The surface covered by this nanobody on ClpS, the bacterial adaptor of the ATP-dependent Clp protease, is formed mainly by two helical stretches and their neighbouring loops. It mixes aromatic side chains with acidic and other polar groups.

Target sequence: MSTQTQEVLELEVVETLEKNIVVFNDEVNTFDHVIDTFVSILKHSEHQAEQCAWIIHTKGKCKVKNGTYEDLEPLCTAILDSGINAEIQ

Starting nanobody: QVQLQESGGGLVQAGGSLRLSCAASGSLSSFKIVGWYRQAPGKQRELLASIFSSGTTLYADSVKDRFTISRDNAKNTVYLQINSLKPEDTAVYYCNSSPETSWSRSNSYWGQGTQVTVSS

The predicted pose of the binder on its target:
């Protein structure tokens, strides 16, 4: 088995395991709370968090983090505990 | 109670450019997040670009290569530079401002709009 074949398989496995945290808009949170939550929990830059919060506000939802389910589950739980509506898709 | 006034629209040939302005007066606490929208006859109003008081910007995919939003806080004015205009860009262009304290759209303010007409 060549090294090239194993690298291709590893990339394909990573791509098929990719999930996303999706956050949904609501009428109760503030922009500041949402932005602070994305920076602290998801490690967004302030600009990235502002962009995501605006997309959720204007389009109803946004994918805010990709990763494996195992990596995303504790982050999604923390977002839910902060009062923000989210799920892994 | 912010008051918004758009300007800079007009008739332009395809391939041309315009700079739209959104000037704010009154209570400026609501001039923190500004979006530019457009609405063609019979169509829904669509978001084109947004800018935060921090300078963070966001663009709709349909215009990100041709439109540039910018902000002059000293003049309380937000600009939309619209380049490489096409006839399908013909619409009334509106600015909208929101306070950054509410994720709800109910606390936003609209200008009266400025007409952009692009001839072929």
């Amino acid at each position: 088995m060549s090294t090239q074949t194993q690298e291709v398989l590893e990339l394909e496995v990573v791509e098929t395991l990719e999930k996303n945290i999706v956050v949904f808009n609501d009428e109760v949170n503030t922009f500041d709370h949402v932005i602070d939550t994305f920076v602290s929990i998801l490690k967004h830059s302030e600009h990235q968090a502002e962009q995501c919060a605006w997309i959720i506000h204007t389009k109803g939802k946004c994918k805010v983090k990709n990763g494996t389910y195992e990596d995303l589950e504790p982050l999604c739980t923390a977002i839910l505990d902060s009062g923000i509506n989210a799920e892994i898709q | 109670q912010v008051q918004l006034q758009e300007s800079g629209g007009g008739l332009v040939q395809a391939g041309g450019s315009l700079r739209l302005s959104c000037a704010a007066s009154g209570s400026l606490s609501s001039f923190k997040i500004v979006g530019w929208y457009r609405q063609a006859p019979g169509k829904q109003r669509e978001l084109l670009a947004s800018i935060f008081s921090s300078g963070t910007t966001l663009y709709a995919d349909s215009v990100k290569d041709r439109f540039t939003i910018s902000r002059d806080n000293a003049k309380n004015t937000v600009y939309l530079q619209i380049n490489s205009l096409k006839p399908e860009d013909t619409a009334v262009y509106y600015c909208n401002s929101s306070p950054e304290t509410s994720w709800s759209r109910s606390n936003s303010y609209w200008g009266q709009g400025t007409q952009v007409t692009v001839s072929s």

All structures and binding outcomes described here were computed rather than measured. Residues are numbered sequentially along each chain, not by an antibody scheme. A script chose the mutations, applying each set to the best design so far. The starting nanobody had no reliably modelled position on the target.

The first design, Ser53Leu/Thr101Gly/Ser108Gln, was predicted to help binding. The nanobody now took up a defined position, with Gly101 in CDR3 making a backbone-to-backbone hydrogen bond with target Phe31, and binder Gln108 resting against target His57. Leu53 in CDR2 made no lasting contact. No single mutation could be credited, and all three were carried forward.

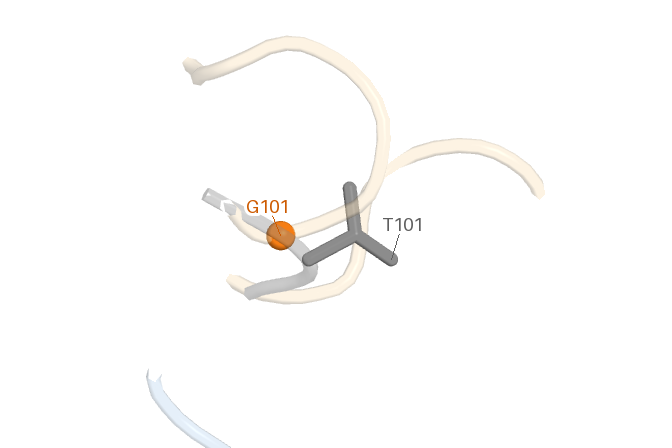
Thr101Gly is shown with the old side chain in gray and the new residue in orange; target residues, blue in close-ups, are too distant to appear here. Here and below, any dashes link polar atoms that lie close in one sampled model; the text counts only contacts that most of the models share.

Compared with the best design so far, the binder carrying Ser106Glu showed a loss of predicted affinity. This CDR3 serine had hydrogen-bonded to target Glu27, and the variant could not be placed reliably. Bringing two carboxylates together may have been costly in this background.

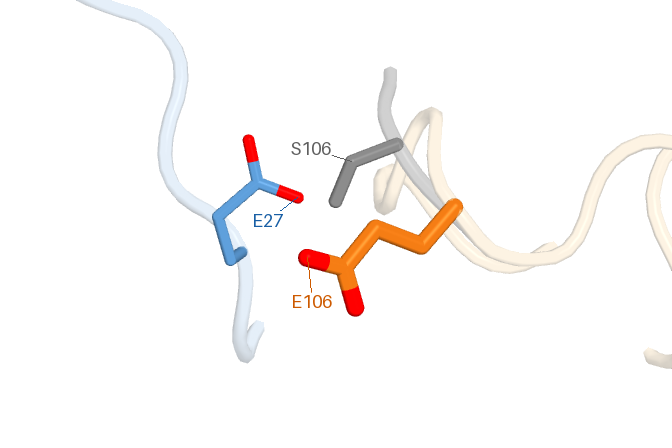
Ser106Glu is shown beside target Glu27.

With Leu58Thr, binding was expected to persist about unchanged. In CDR2, leucine had lain against target Gln51 and Trp54; threonine lost the former contact but kept the latter and added a hydrogen bond to Trp54. The polar gain plausibly offset the smaller packing surface. Leucine stayed.

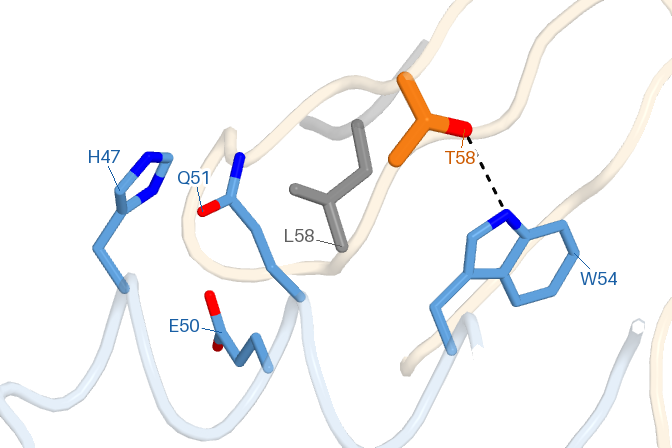
Leu58Thr is shown with target His47, Glu50, Gln51 and Trp54.

Ile33Leu/Glu100Val/Ser106Glu appeared in the modelling to hurt binding badly, leaving no dependable pose. Previously, Ile33 in CDR1 had touched target Phe31, Glu100 in CDR3 had grazed target Thr30, and binder Ser106 had bonded to target Glu27. Ser106Glu had already been unfavourable alone, but the further loss could not be apportioned from this design.

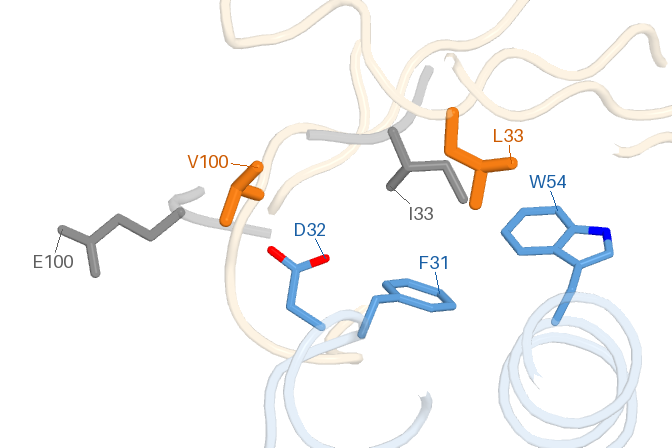
Ile33Leu/Glu100Val is shown with target Phe31, Asp32 and Trp54.

The binder carrying Ser30Ile/Leu58Phe/Gly101Ser/Gln108Ser had lower computed affinity than the best design so far, and its placement became uncertain. Binder Ser30 had made no steady contact, whereas Leu58 had met target Gln51 and Trp54, Gly101 the backbone of target Phe31, and Gln108 target His57. With several contacts altered together, the cause remained open.

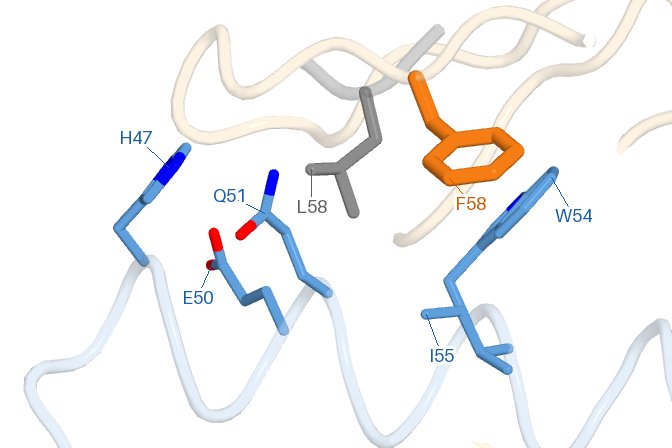
Leu58Phe is shown with target His47, Glu50, Gln51, Trp54 and Ile55.

When Ser50Thr was applied, binding was predicted to weaken. The CDR2 serine had both packed against target Trp54 and hydrogen-bonded to it, while the variant found no settled position. Threonine retains the hydroxyl, so its extra methyl group may have crowded the indole ring or turned the hydroxyl away.

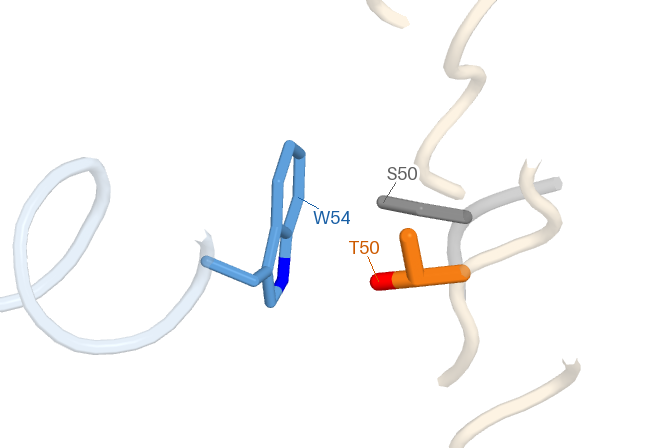
Ser50Thr is shown beside target Trp54.

Ser54Leu/Ser102Tyr/Ser104Asp/Arg105Phe severely impaired modelled binding, and no convincing complex emerged. Binder Ser54 and Ser104 had hydrogen-bonded to target Glu50 and Glu27, respectively, while Ser102 had only brushed target Asn29, Thr30 and Phe31. Binder Arg105 had bonded to the backbone of target His57 and Thr58. Leucine, aspartate and phenylalanine side chains cannot ordinarily donate such bonds, a plausible shared cause.

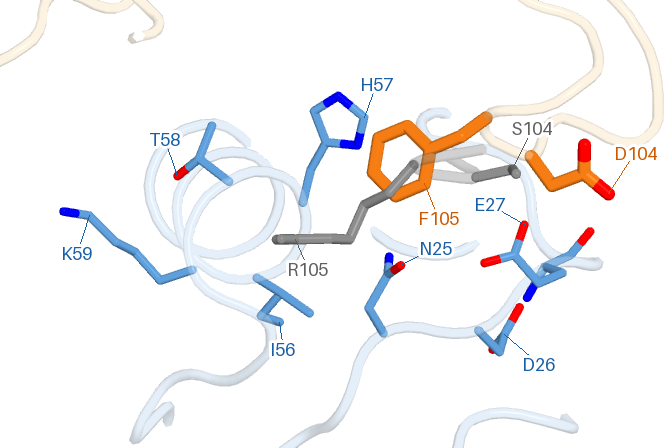
Arg105Phe/Ser104Asp is laid onto the earlier design's pose, with target Asn25, Asp26, Glu27, Ile56, His57, Thr58 and Lys59.

Against the best design so far, Ser104Leu alone showed a large loss of predicted affinity. The CDR3 serine had nestled against target Glu27 and hydrogen-bonded to it; with leucine, the pose was no longer trustworthy. This acidic loop probably suits a small hydroxyl far better than a bulky hydrocarbon.

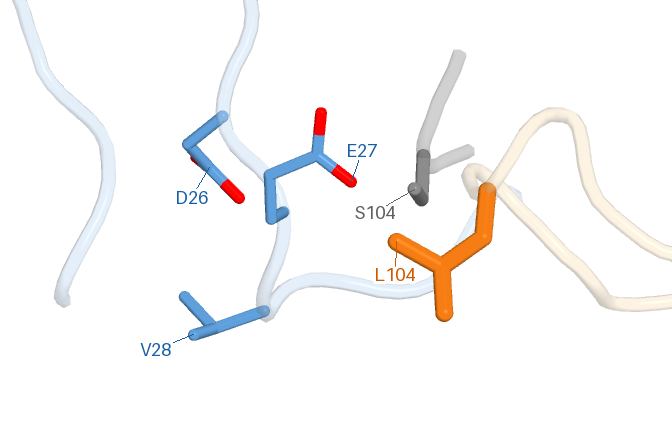
Ser104Leu is shown with target Asp26, Glu27 and Val28.

With Ile33Leu alone, binding was expected to strengthen greatly. Isoleucine had contacted only target Phe31, whereas leucine reached both Phe31 and Trp54. Moving the side-chain branch one carbon outward apparently improved the fit against the two rings. Binder Lys32, Trp103 and Arg105 also gained packing against target Asp32, Phe24 and Gly60, respectively. The mutation was kept; its companions in the earlier triple mutant had evidently masked its value.

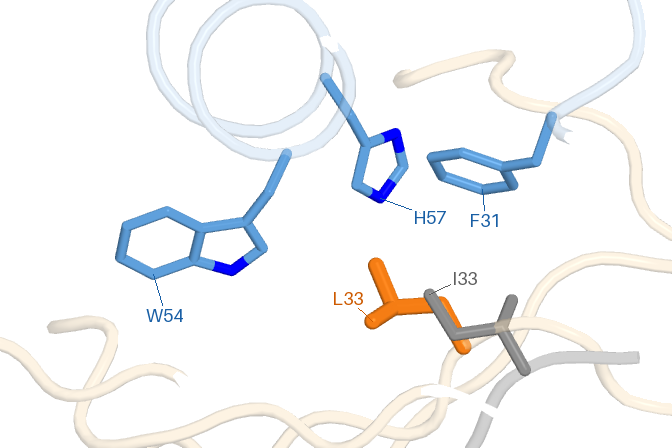
Ile33Leu is shown with target Phe31, Trp54 and His57.

Phe52Pro/Ser54Tyr/Gly101Ser/Ser106Arg was predicted to hurt binding greatly and gave no reliable arrangement. In CDR2, Phe52 had spanned target Phe31, Glu50 and Trp54. Binder Ser54, Gly101 and Ser106 had hydrogen-bonded to target Glu50, Phe31 and Glu27, respectively. Exchanging a broad aromatic ring for backbone-restricting proline was one likely cost, although it was not tested alone.

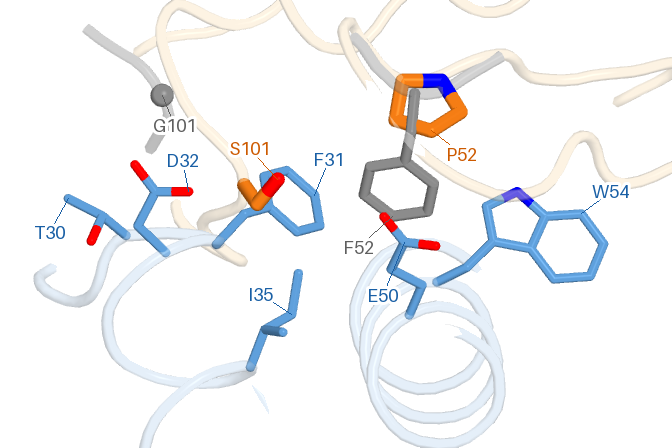
Phe52Pro/Gly101Ser is laid onto the earlier design's pose, with target Thr30, Phe31, Asp32, Ile35, Glu50 and Trp54.

The binder carrying Ser98Asn/Ser104Lys/Ser106Tyr fell far below the best design so far in computed affinity. Its residue 98 stayed marginal, grazing target Phe31 instead of His57. Lys104 still lay against target Glu27, but Tyr106 found no steady partner, and both serine hydrogen bonds to that glutamate vanished. Binder Trp103 also lost its packing with target Phe24 and its bond to Asn25. An opposite charge apparently could not make up for these losses.

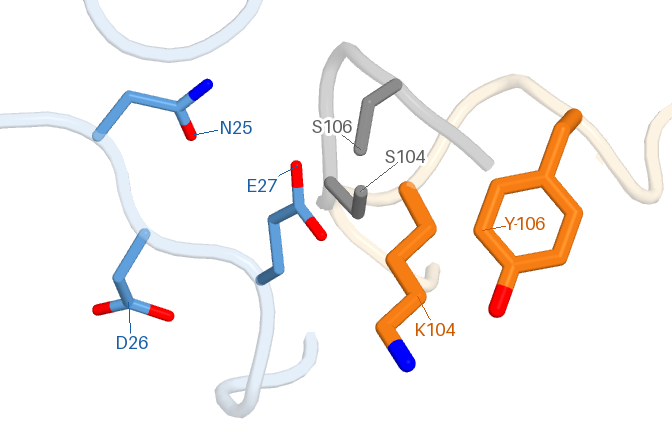
Ser104Lys/Ser106Tyr is shown with target Asn25, Asp26 and Glu27.

When Lys32Ala/Leu58Phe/Gly101Asn was applied, predicted binding remained much the same. Binder Ala32 still touched target Phe31 but gave up lysine's salt bridge to Asp32. Phe58 extended leucine's contacts to target His47 and Glu50. Asn101 preserved the backbone bond to target Phe31, packed against Thr30 and hydrogen-bonded to Asp32. Gains and losses may have cancelled, and the set was not adopted.

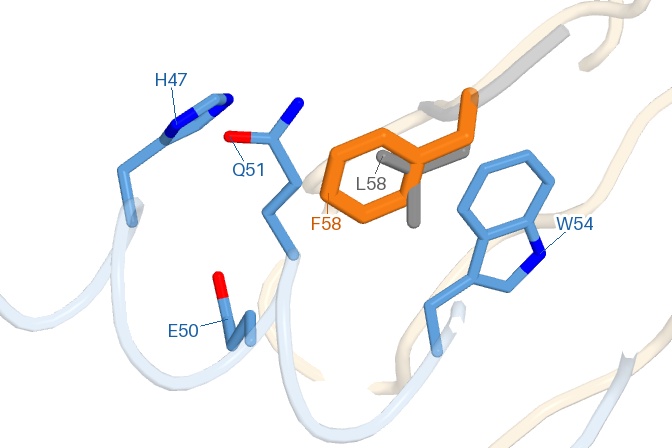
Leu58Phe is shown with target His47, Glu50, Gln51 and Trp54.

Leu53Ser/Leu58Phe/Arg105Gly/Ser106Gly sharply reduced modelled binding. Binder residue 53 remained without a steady partner, and residue 58 kept the same ones. Gly105, however, merely skimmed target His57, forfeiting arginine's packing and its bonds to the target backbone, while Gly106 lost the bond to target Glu27. Binder Leu33 also parted from target Trp54. The adjacent glycines probably both removed contacts and loosened CDR3.

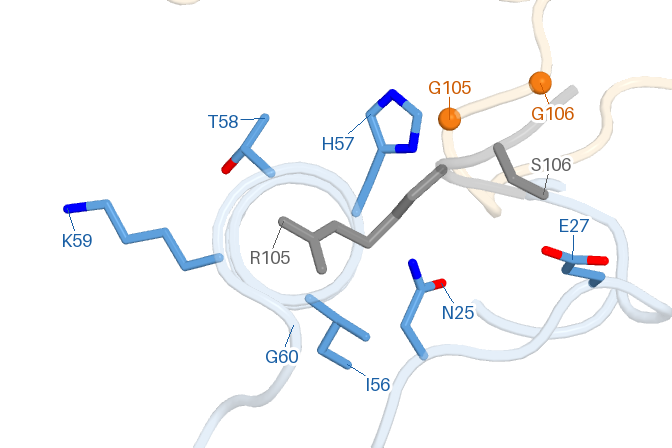
Arg105Gly/Ser106Gly is shown with target Asn25, Glu27, Ile56, His57, Thr58, Lys59 and Gly60.

Compared with the best design so far, Thr56Tyr showed essentially no change in predicted affinity. This CDR2 position traded a hydrogen bond to target Glu50 for packing across His47, Glu50 and Gln51, seemingly an even exchange. Threonine remained in place.

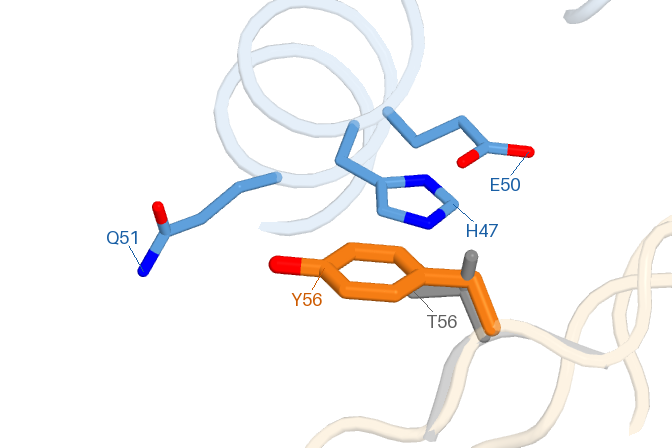
Thr56Tyr is shown with target His47, Glu50 and Gln51.

With Phe31Leu/Thr56Tyr/Leu58Ile/Ser106Glu, binding was expected to strengthen, and all four mutations were carried forward. The binder's residue 31 had no stable contact before or after. Tyr56 again covered target His47, Glu50 and Gln51, while Ile58 kept target Trp54 but lost Gln51. Glu106 replaced serine's hydrogen bond with packing against target Glu27 despite their like charges, and binder Arg105 gained a backbone hydrogen bond to target Asn25. These contacts did not clearly explain the gain, since Thr56Tyr alone had been neutral and Ser106Glu unfavourable in an earlier background.

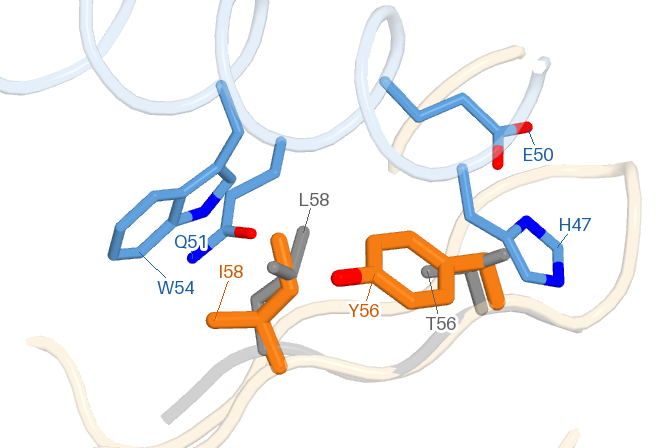
Thr56Tyr/Leu58Ile is shown with target His47, Glu50, Gln51 and Trp54.

Tyr56Leu was predicted to damage binding severely. The binder's tyrosine had rested on target His47, Glu50 and Gln51, whereas the leucine variant could not be positioned with confidence. Because threonine and tyrosine had both served, this polar helical patch may prefer a side chain bearing a hydroxyl.

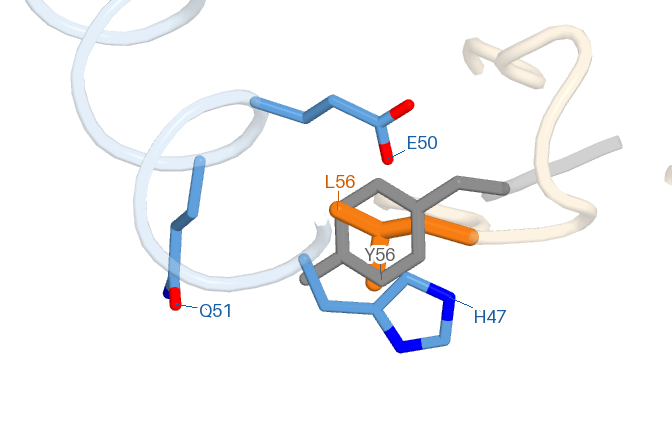
Tyr56Leu is shown with target His47, Glu50 and Gln51.

The binder carrying Phe52Leu/Ile58Leu/Ser104Ala/Glu106Met showed a large loss of computed affinity and no credible pose. It lacked the ring that had met target Phe31, Glu50 and Trp54, and the hydroxyl that had bonded to target Glu27. Either loss could have mattered. Leu58 had been accommodated beside target Trp54 before, while the effect of methionine in place of the glutamate beside target Glu27 was unresolved.

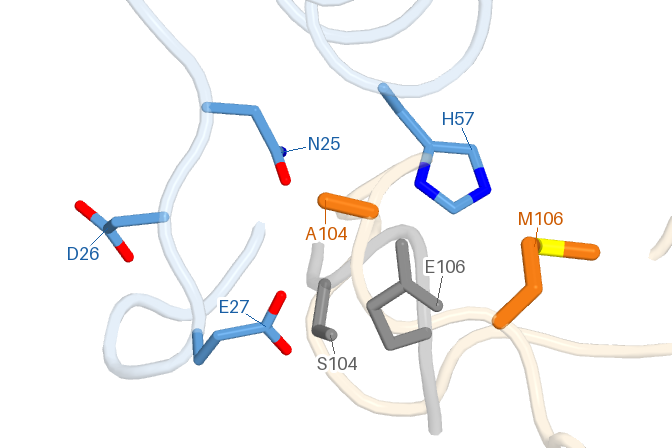
Ser104Ala/Glu106Met is laid onto the earlier design's pose, with target Asn25, Asp26, Glu27 and His57.

The best design overall carried Phe31Leu/Ile33Leu/Ser53Leu/Thr56Tyr/Leu58Ile/Thr101Gly/Ser106Glu/Ser108Gln. It had a confidently modelled interface and was predicted to bind far better than the starting nanobody.

Final sequence: QVQLQESGGGLVQAGGSLRLSCAASGSLSSLKLVGWYRQAPGKQRELLASIFLSGYTIYADSVKDRFTISRDNAKNTVYLQINSLKPEDTAVYYCNSSPEGSWSRENQYWGQGTQVTVSS

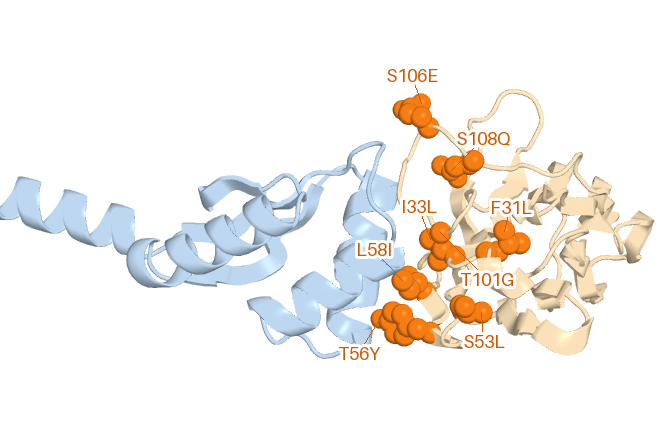
The whole final complex is shown with the target in pale blue, the binder in pale orange and the side chains that differ from the start as orange spheres.

The predictions favoured a binder that covered target Phe31 and Trp54 with closely fitted side chains: leucine rather than isoleucine at position 33, phenylalanine at 52 and a small serine at 50, supported by framework Leu47. In CDR3, Trp103, which was never varied, lay among target Phe24, Phe31, Val34, Ile56 and the adjoining loop. Polar contacts surrounded this core, joining binder Ser104 to target Glu27, Ser54 to target Glu50, Lys32 to target Asp32, and Gly101 and Arg105 to the target backbone. Binder position 56 suited threonine or tyrosine, position 58 accepted several side chains, and glutamate at 106 depended on its context.

The clearest changes to avoid, each predicted to weaken binding on its own, were threonine at binder position 50 and leucine at 56 or 104. Designs that replaced Phe52, Ser54 or Arg105 also fared poorly, although always alongside other mutations. Overall, the models preferred snug hydrophobic packing on the target's aromatic rings, with hydrogen-bond donors kept along its acidic edges.